Interviewer: A tryptophan sits on a strand beside a leucine-rich helix, marking the site on our target, a DUF2188 domain-containing protein from Mycobacteriaceae. The binder is a nanobody, and both chains are numbered sequentially, without an antibody scheme.

Target: MVTYLLSESTEGWVLYDDAGRTALLPGDLNTVLLDAAKVMRENGDQVHGGWTAVPGTEVQTLRFLPR

Starting nanobody: QVQLVESGGGLVQPGGSLRLSCAASGIISSLYIMGWYRQAPGKQRELVARSLTDVVTNYADSVKGRFTISRDNDKSTVYLQMNSLKPEDTAVYYCNILQFDLEDITSSDSWGQGTQVTVSS

The two are predicted to dock like this:
Amino acid sequence: MVTYLLSESTEGWVLYDDAGRTALLPGDLNTVLLDAAKVMRENGDQVHGGWTAVPGTEVQTLRFLPR
Amino acid sequence: QVQLVESGGGLVQPGGSLRLSCAASGIISSLYIMGWYRQAPGKQRELVARSLTDVVTNYADSVKGRFTISRDNDKSTVYLQMNSLKPEDTAVYYCNILQFDLEDITSSDSWGQGTQVTVSS
């Protein structure tokens, strides 16, 4: 089971996982949540679930929780 | 169908405060963003604040430090606390909900009818 994170950056959000894959997703969160689902599906991973906050001091970060 | 009921607008002096509320019903998605947009006469509608969770929020630069969005954890209700109001904040404020279907990679918007906020001495 692959764990996905989304972290805010200056140009958008970075999607990354514990398998070492990364993708820069430009735009705001409204666009980024759909684009993240596309990347996850292209990687062969489950997209059914939701994103929850991971508390941090510098940048907003979300963790995907599969259902 | 999603229905949005907005309240809390009105007339206030500069430096004053207002609290907007928006209650949504008929939400079918487990993943949705609620937010506030505003439109002044002759201008495009612009984002004011939005919330995905209690913690993950975004604000327009012009309102940071003055406005606070919050959500009721167990309800589909979003609030906008507006402090230190300026004449430039005068606009119709709209509640918005964006529902996501990640399986279909789609989203859909629903909008409230708007509530007038007027900041004038």

Designer: Every structure and binding outcome here is computed, not measured. Substitutions are always in the nanobody, and each mutant is built on the reference, the best design so far.

Interviewer: In CDR3, F100 rests on the target's N30, L33 and L34, and I105 on its L34, A37, K38 and R41. What do F100G and I105V do to complex formation?

Designer: It is predicted to be disfavoured, and no reliable binding pose emerges. Both substitutions take hydrophobic surface away from the helix, which probably matters, though their shares can't be separated.

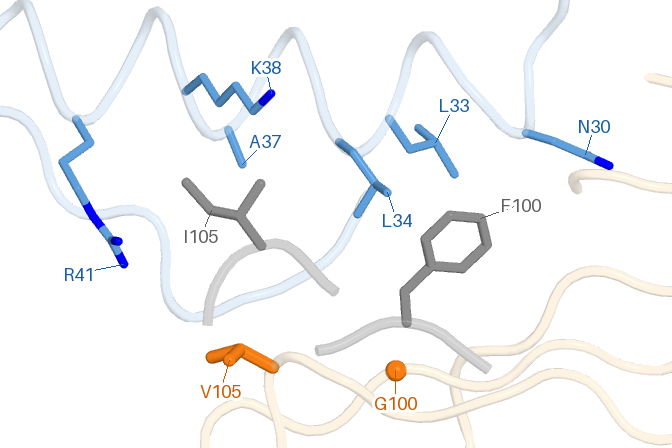
F100G and I105V overlaid on the reference pose near target L33, L34 and A37, with old side chains gray, new ones orange and target residues blue. Throughout, dashed lines are the polar contacts of just the one model drawn; some don't hold up in repeat predictions, and the text doesn't count them.

Interviewer: Take L31F, I33K, L98I and E103Q. In CDR1, L31 grazes target L33 and W51, and I33 lies against target L29. In CDR3, L98 meets target N30, while E103 touches target H48 and hydrogen-bonds through its backbone to R41. Better, worse or the same?

Designer: Worse, by prediction, with no dependable pose. A charged lysine against a leucine is one suspect among the four.

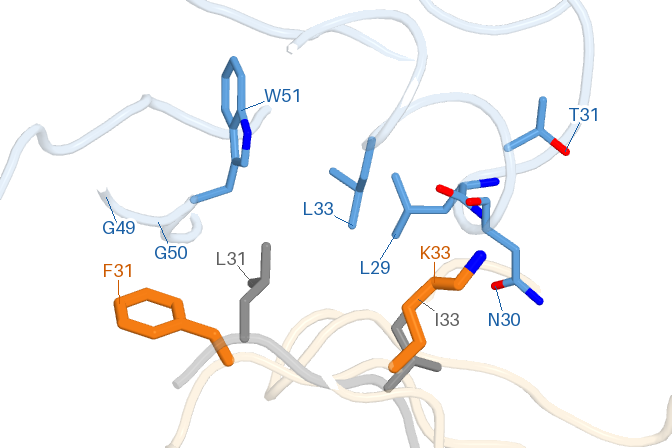
L31F and I33K overlaid on the reference pose near target L29, L33 and W51.

Interviewer: T57 in CDR2 makes a backbone hydrogen bond to target Q60. Does T57S outperform the reference?

Designer: No, it is predicted to underperform, and its placement is uncertain. Serine keeps the backbone, so that bond doesn't explain the result. Threonine's branching may help hold the local shape.

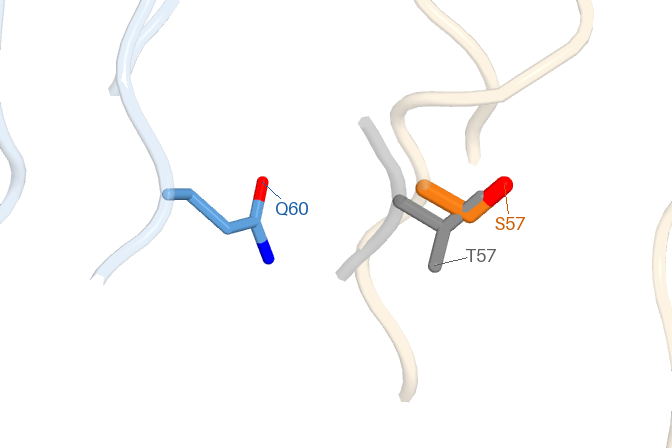
T57S beside target Q60.

Interviewer: R50 in CDR2 forms a salt bridge with target D28 and a hydrogen bond with N30. Does R50P, with L31F, L98I and F100D at the W51 and helix contacts, sacrifice binding strength?

Designer: Yes, predicted strength drops, and the complex is poorly defined. Aspartate puts a charge against the target's leucines, and proline may distort the nanobody's strand. Either could be enough.

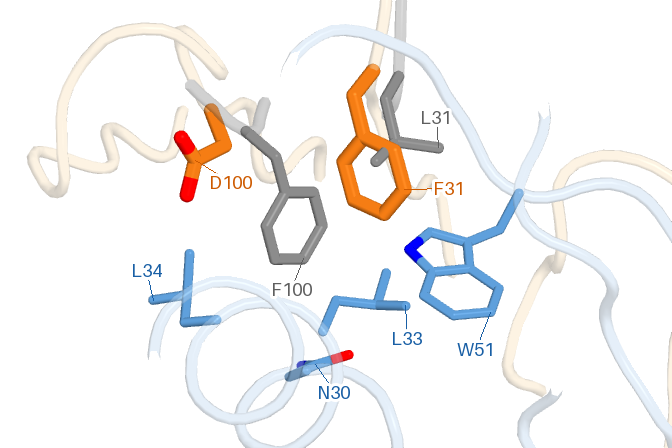
F100D and L31F overlaid on the reference pose near target L33, L34 and W51.

Interviewer: S107 in CDR3 brushes target L34, much as L31 brushes W51. How do L31F and S107R affect complex formation?

Designer: It is expected to be disfavoured, with no convincing pose. Both side chains grow and might crowd the interface. L31F always comes with other substitutions, so its own effect is unknown.

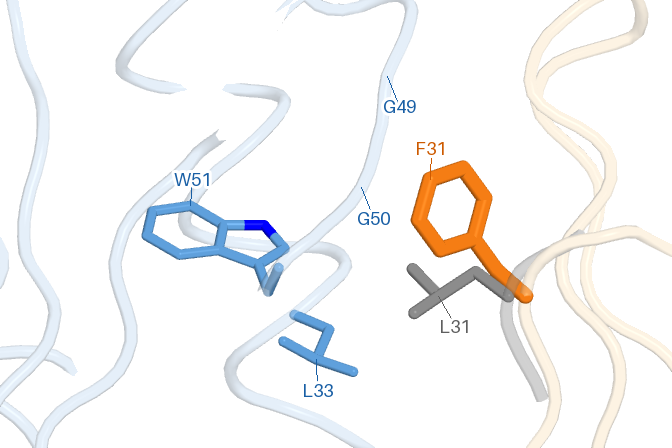
L31F overlaid on the reference pose near target L33 and W51.

Interviewer: L102 in CDR3 sits on target A37, and E103 meets target R41 and H48. Is the mutant with L102F and E103K better, worse or the same?

Designer: Predicted worse, and it finds no settled position. The ring may be too large for leucine's spot, or the lysine unwelcome near the target's arginine.

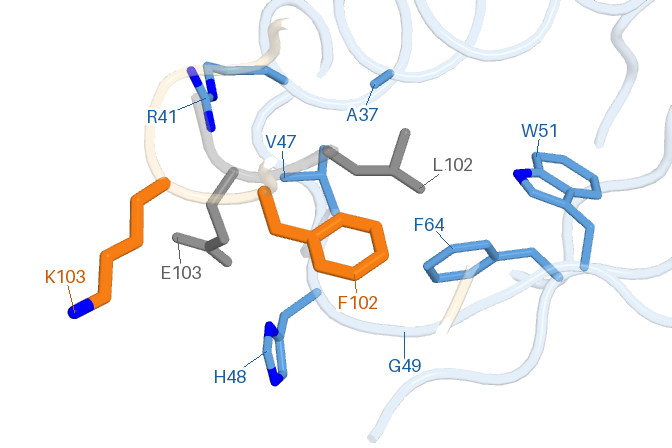
L102F and E103K overlaid on the reference pose near target A37, R41 and H48.

Interviewer: Does S107D alone, at that light contact with target L34, outperform the reference?

Designer: No, it underperforms in the prediction and lacks a trustworthy pose. A carboxylate next to leucine may lose water without gaining a partner, and it adds charge to an already acidic loop.

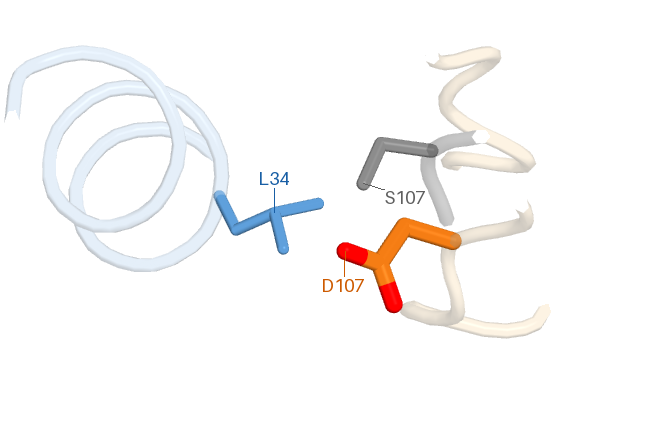
S107D beside target L34.

Interviewer: V56 in CDR2 skims target L29, A53, Q60 and L62. Does V56Q sacrifice strength when combined with R50K at the D28 salt bridge, and L102F and E103Q near target A37 and R41?

Designer: Yes, modelled strength falls, with no clear pose. Glutamine brings polarity to a mostly hydrophobic patch, and L102F recurs, but neither is isolated.

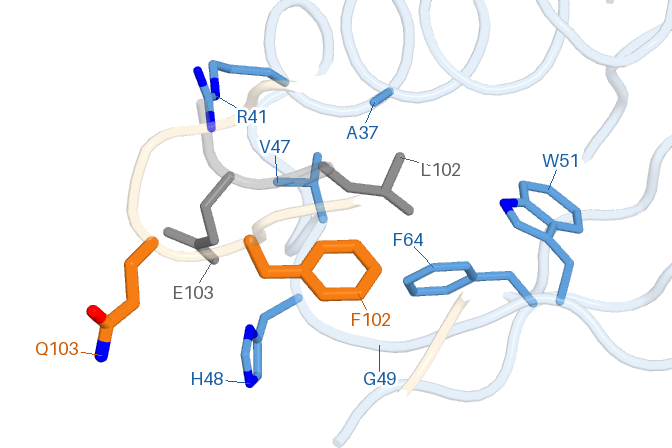
L102F and E103Q overlaid on the reference pose near target A37, R41 and H48.

Interviewer: At that same patch and the backbone bond to target R41, what do V56A and E103P do to complex formation?

Designer: It is predicted to be disfavoured, and the arrangement is unresolved. Alanine reaches less far, while proline restricts the backbone and lacks an amide hydrogen, so it could disturb that bond.

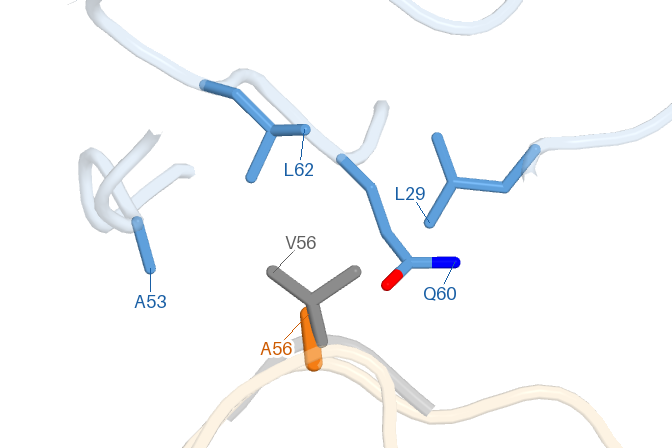
V56A overlaid on the reference pose near target L29, A53, Q60 and L62.

Interviewer: L98 presses on target N30. Is L98V better, worse or the same?

Designer: Better, as predicted, and it becomes the reference. V98 only grazes N30, while the nanobody's V56 gains contact with target W13. The shorter side chain may let the whole nanobody seat differently.

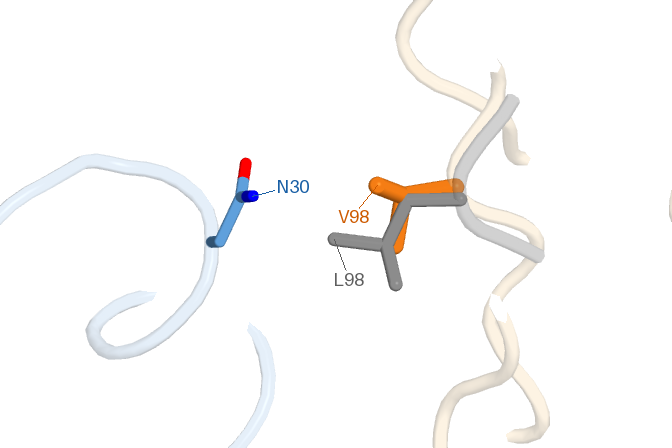
L98V beside target N30.

Interviewer: T53 in CDR2 lies against target A53, and F100, L102 and S107 face the helix. Does a mutant with T53N, F100Y, L102R and S107G outperform the new reference?

Designer: No, it is predicted to be far worse, without a credible pose. A hydroxyl and a positive charge arrive where hydrophobic side chains meet target L33, L34 and A37. That is a plausible cause, though the other substitutions may contribute.

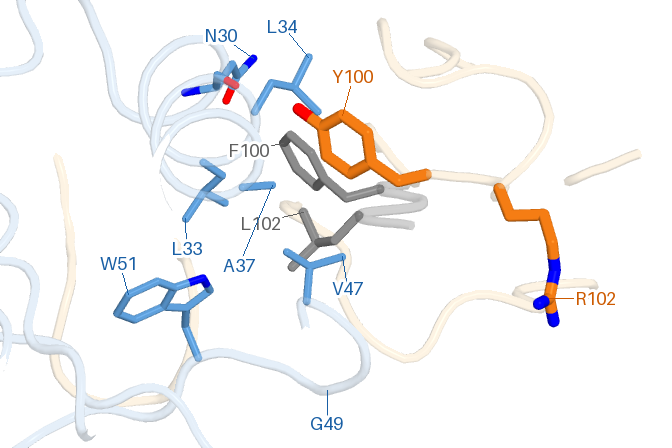
F100Y and L102R overlaid on the reference pose near target L33, L34 and A37.

Interviewer: Y32 in CDR1 has no lasting contact with the target. Does Y32N sacrifice strength?

Designer: Yes, predicted binding weakens. N32 makes no lasting contact either, but the nanobody's T53 loses its packing on target A53. The effect looks indirect, perhaps through loop shape.

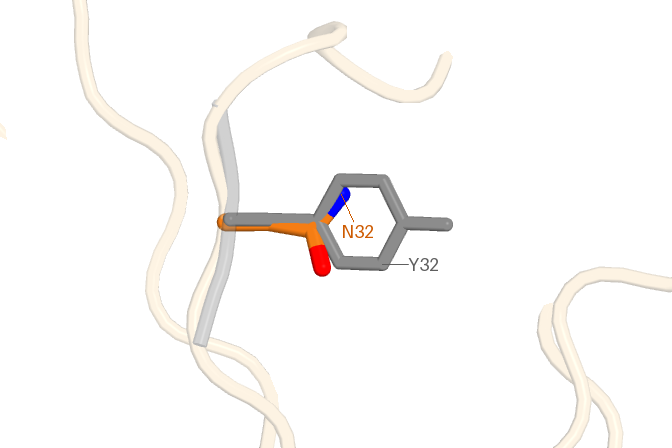
Y32N, with no target residue close enough to draw.

Interviewer: R50 still pairs with target D28, and V55 in CDR2 rests on target A53. What do R50N and V55S do to complex formation?

Designer: It is predicted to be favoured, and both carry forward. N50 just reaches target N30, and S55 brushes A53 and Q60. So the salt bridge is dispensable here. Smaller polar residues may fit more easily, but the thinner contacts don't explain the gain, and neither substitution can claim it alone.

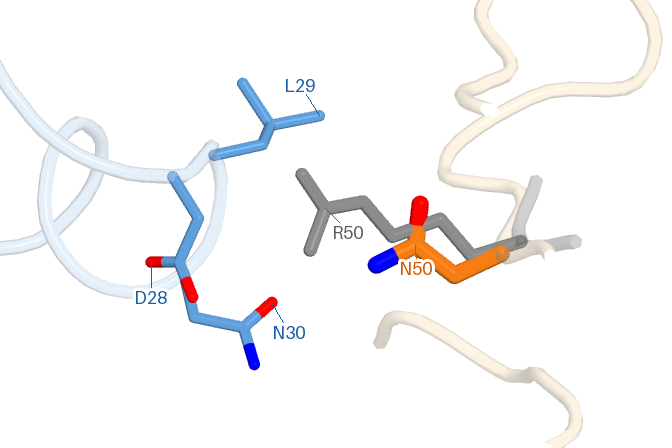
R50N near target D28, L29 and N30.

Interviewer: Consider I33Y, D54A, T57I and T106S. I33 now touches target L29 and N30, D54 has no regular partner, T57 bonds to target Q60, and T106 grazes target L34. Better, worse or the same?

Designer: Far worse in the prediction, with no reliable placement. Tyrosine may be too bulky against the start of the helix, although T57 is also replaced.

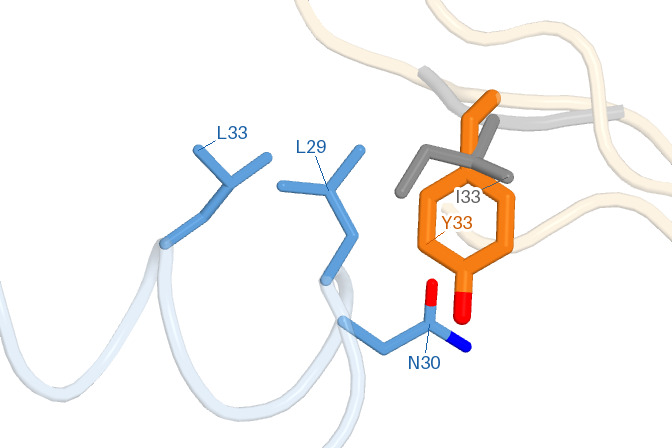
I33Y overlaid on the reference pose near target L29, N30 and L33.

Interviewer: I33T alters that same contact with target L29 and N30. It comes with Y32N, S108E and D109E, at positions that make no sustained contact. Does this mutant outperform the reference?

Designer: Yes, it is predicted to, and all four carry forward. T33 keeps both contacts and adds a hydrogen bond to target N30, while the other three stay clear. V98 now packs against N30, though L52 loses target L29 and V56 loses target A53. Threonine offers isoleucine's branching plus a hydroxyl, an attractive but unproven explanation. Y32N is unfavourable alone on an earlier reference, so it either depends on context or is outweighed here.

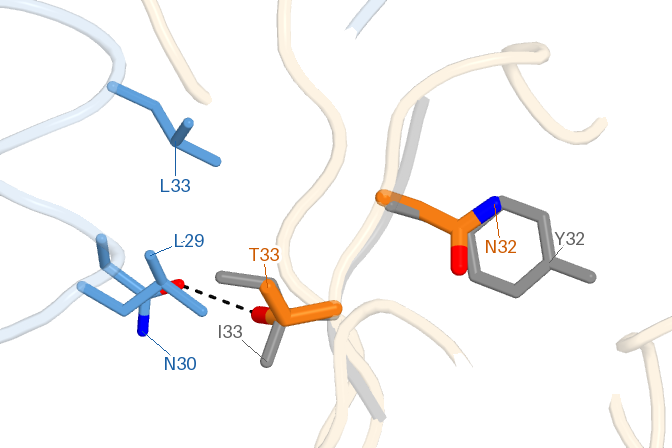
I33T and Y32N near target L29, N30 and L33.

Interviewer: T33 has that hydrogen bond, N50 grazes target N30, T53 grazes target A53, and S107 now rests on target L34. Do T33F, N50R, T53N and S107K sacrifice strength?

Designer: Yes, computed strength declines. R50 restores the salt bridge to target D28, and K107 hydrogen-bonds to the N30 backbone while touching L34. But F33 packs without the hydrogen bond, and N53 drifts out of contact. L52, V56 and V98 also lose their packing on target L62, W13 and N30, respectively. The new polar links apparently don't repay those losses.

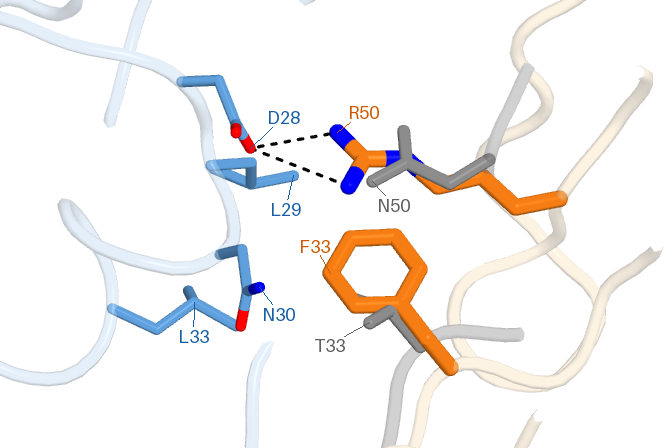
T33F and N50R near target D28, L29 and N30.

Interviewer: In CDR3, Q99 has no stable contact and D104 just reaches target R41. How do Q99E and D104E affect complex formation?

Designer: It is predicted to be about unaffected, so the reference stays. E99 remains out of contact, and E104 still only brushes R41. The longer acid gains no salt bridge, which may be why little changes.

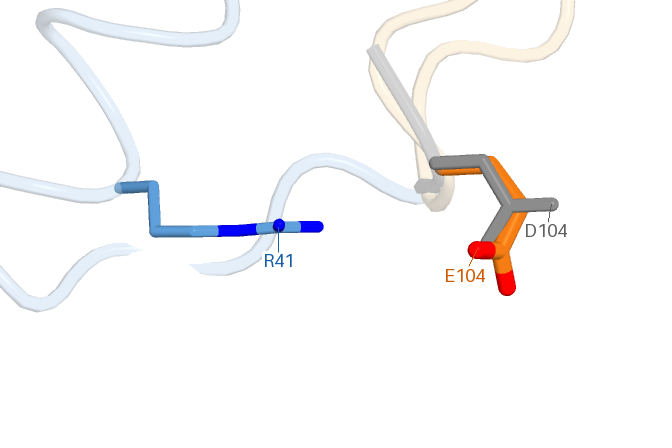
D104E beside target R41.

Interviewer: E103 now touches target V47 and H48, hydrogen-bonds to H48, and keeps its backbone bond to R41. Is E103R better, worse or the same?

Designer: About the same, by prediction, and it isn't kept. R103 retains the backbone bond and H48 packing but loses the other two contacts. L52 regains target L29, while L102 loses target A37. Tolerating a charge reversal suggests the backbone matters most here, and makes charge a weaker explanation for the earlier E103K mutant.

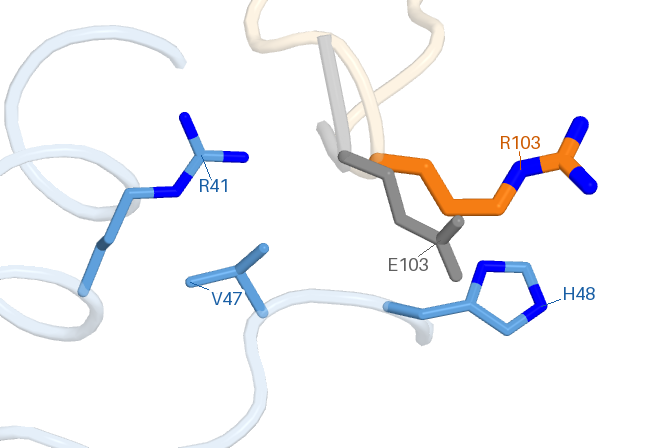
E103R near target R41, V47 and H48.

Interviewer: I105 spans target L34, A37, K38 and R41. Does I105L outperform the reference?

Designer: No, they are predicted to perform alike, and I105 stays. L105 holds only A37 and K38. Elsewhere, the nanobody's Y37 gains a hydrogen bond to target N30, and N50 and V56 gain target L29, possibly offsetting the loss.

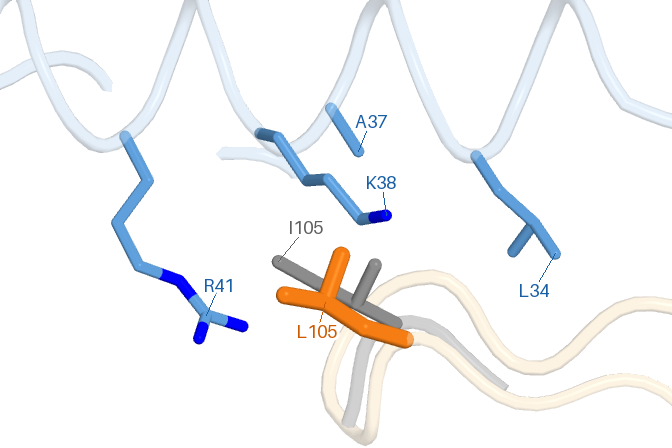
I105L near target L34, A37, K38 and R41.

Interviewer: Which design comes out best overall?

Designer: The one carrying Y32N, I33T, R50N, V55S, L98V, S108E and D109E. Its predicted binding is far better than the start's, though confidence in the interface is only moderate.

Final nanobody: QVQLVESGGGLVQPGGSLRLSCAASGIISSLNTMGWYRQAPGKQRELVANSLTDSVTNYADSVKGRFTISRDNDKSTVYLQMNSLKPEDTAVYYCNIVQFDLEDITSEESWGQGTQVTVSS

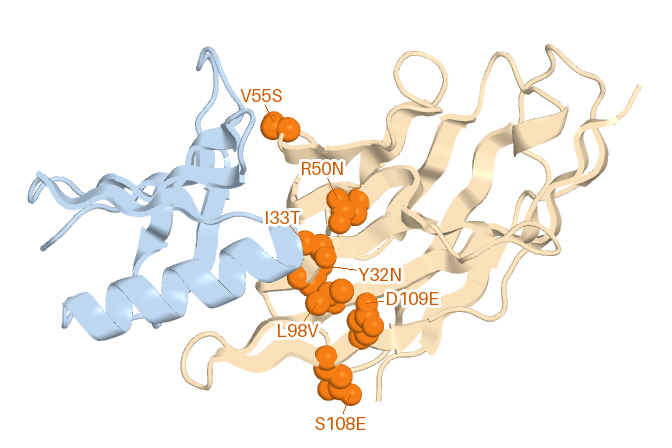
The final complex, with the target pale blue, the nanobody pale orange and side chains that differ from the start as orange spheres.

Interviewer: What does this target want from a binder?

Designer: The predictions favour hydrophobic cover for its helix: F100 on target L33 and L34, L102 on A37, and isoleucine or leucine at 105 reaching A37 and K38. Around target N30, they favour compact side chains, namely V98, N50 and the hydrogen-bonding T33. On the target's strands, the nanobody's L31 covers W51, L52 meets L62, and V56 meets W13 and L62. Hydrogen bonds run from the nanobody's S30 to target R67, and from its backbone at 57 and 103 to target Q60 and R41. Position 103 accepts either charge, while 57 does better with threonine than serine.

They disfavour aspartate at 107 and, on the weaker evidence of combined substitutions, bulky rings at 33 or 102, charge or lost bulk at 100, charge at 102 and proline at 103. A salt bridge to target D28 doesn't appear worth having at the expense of packing.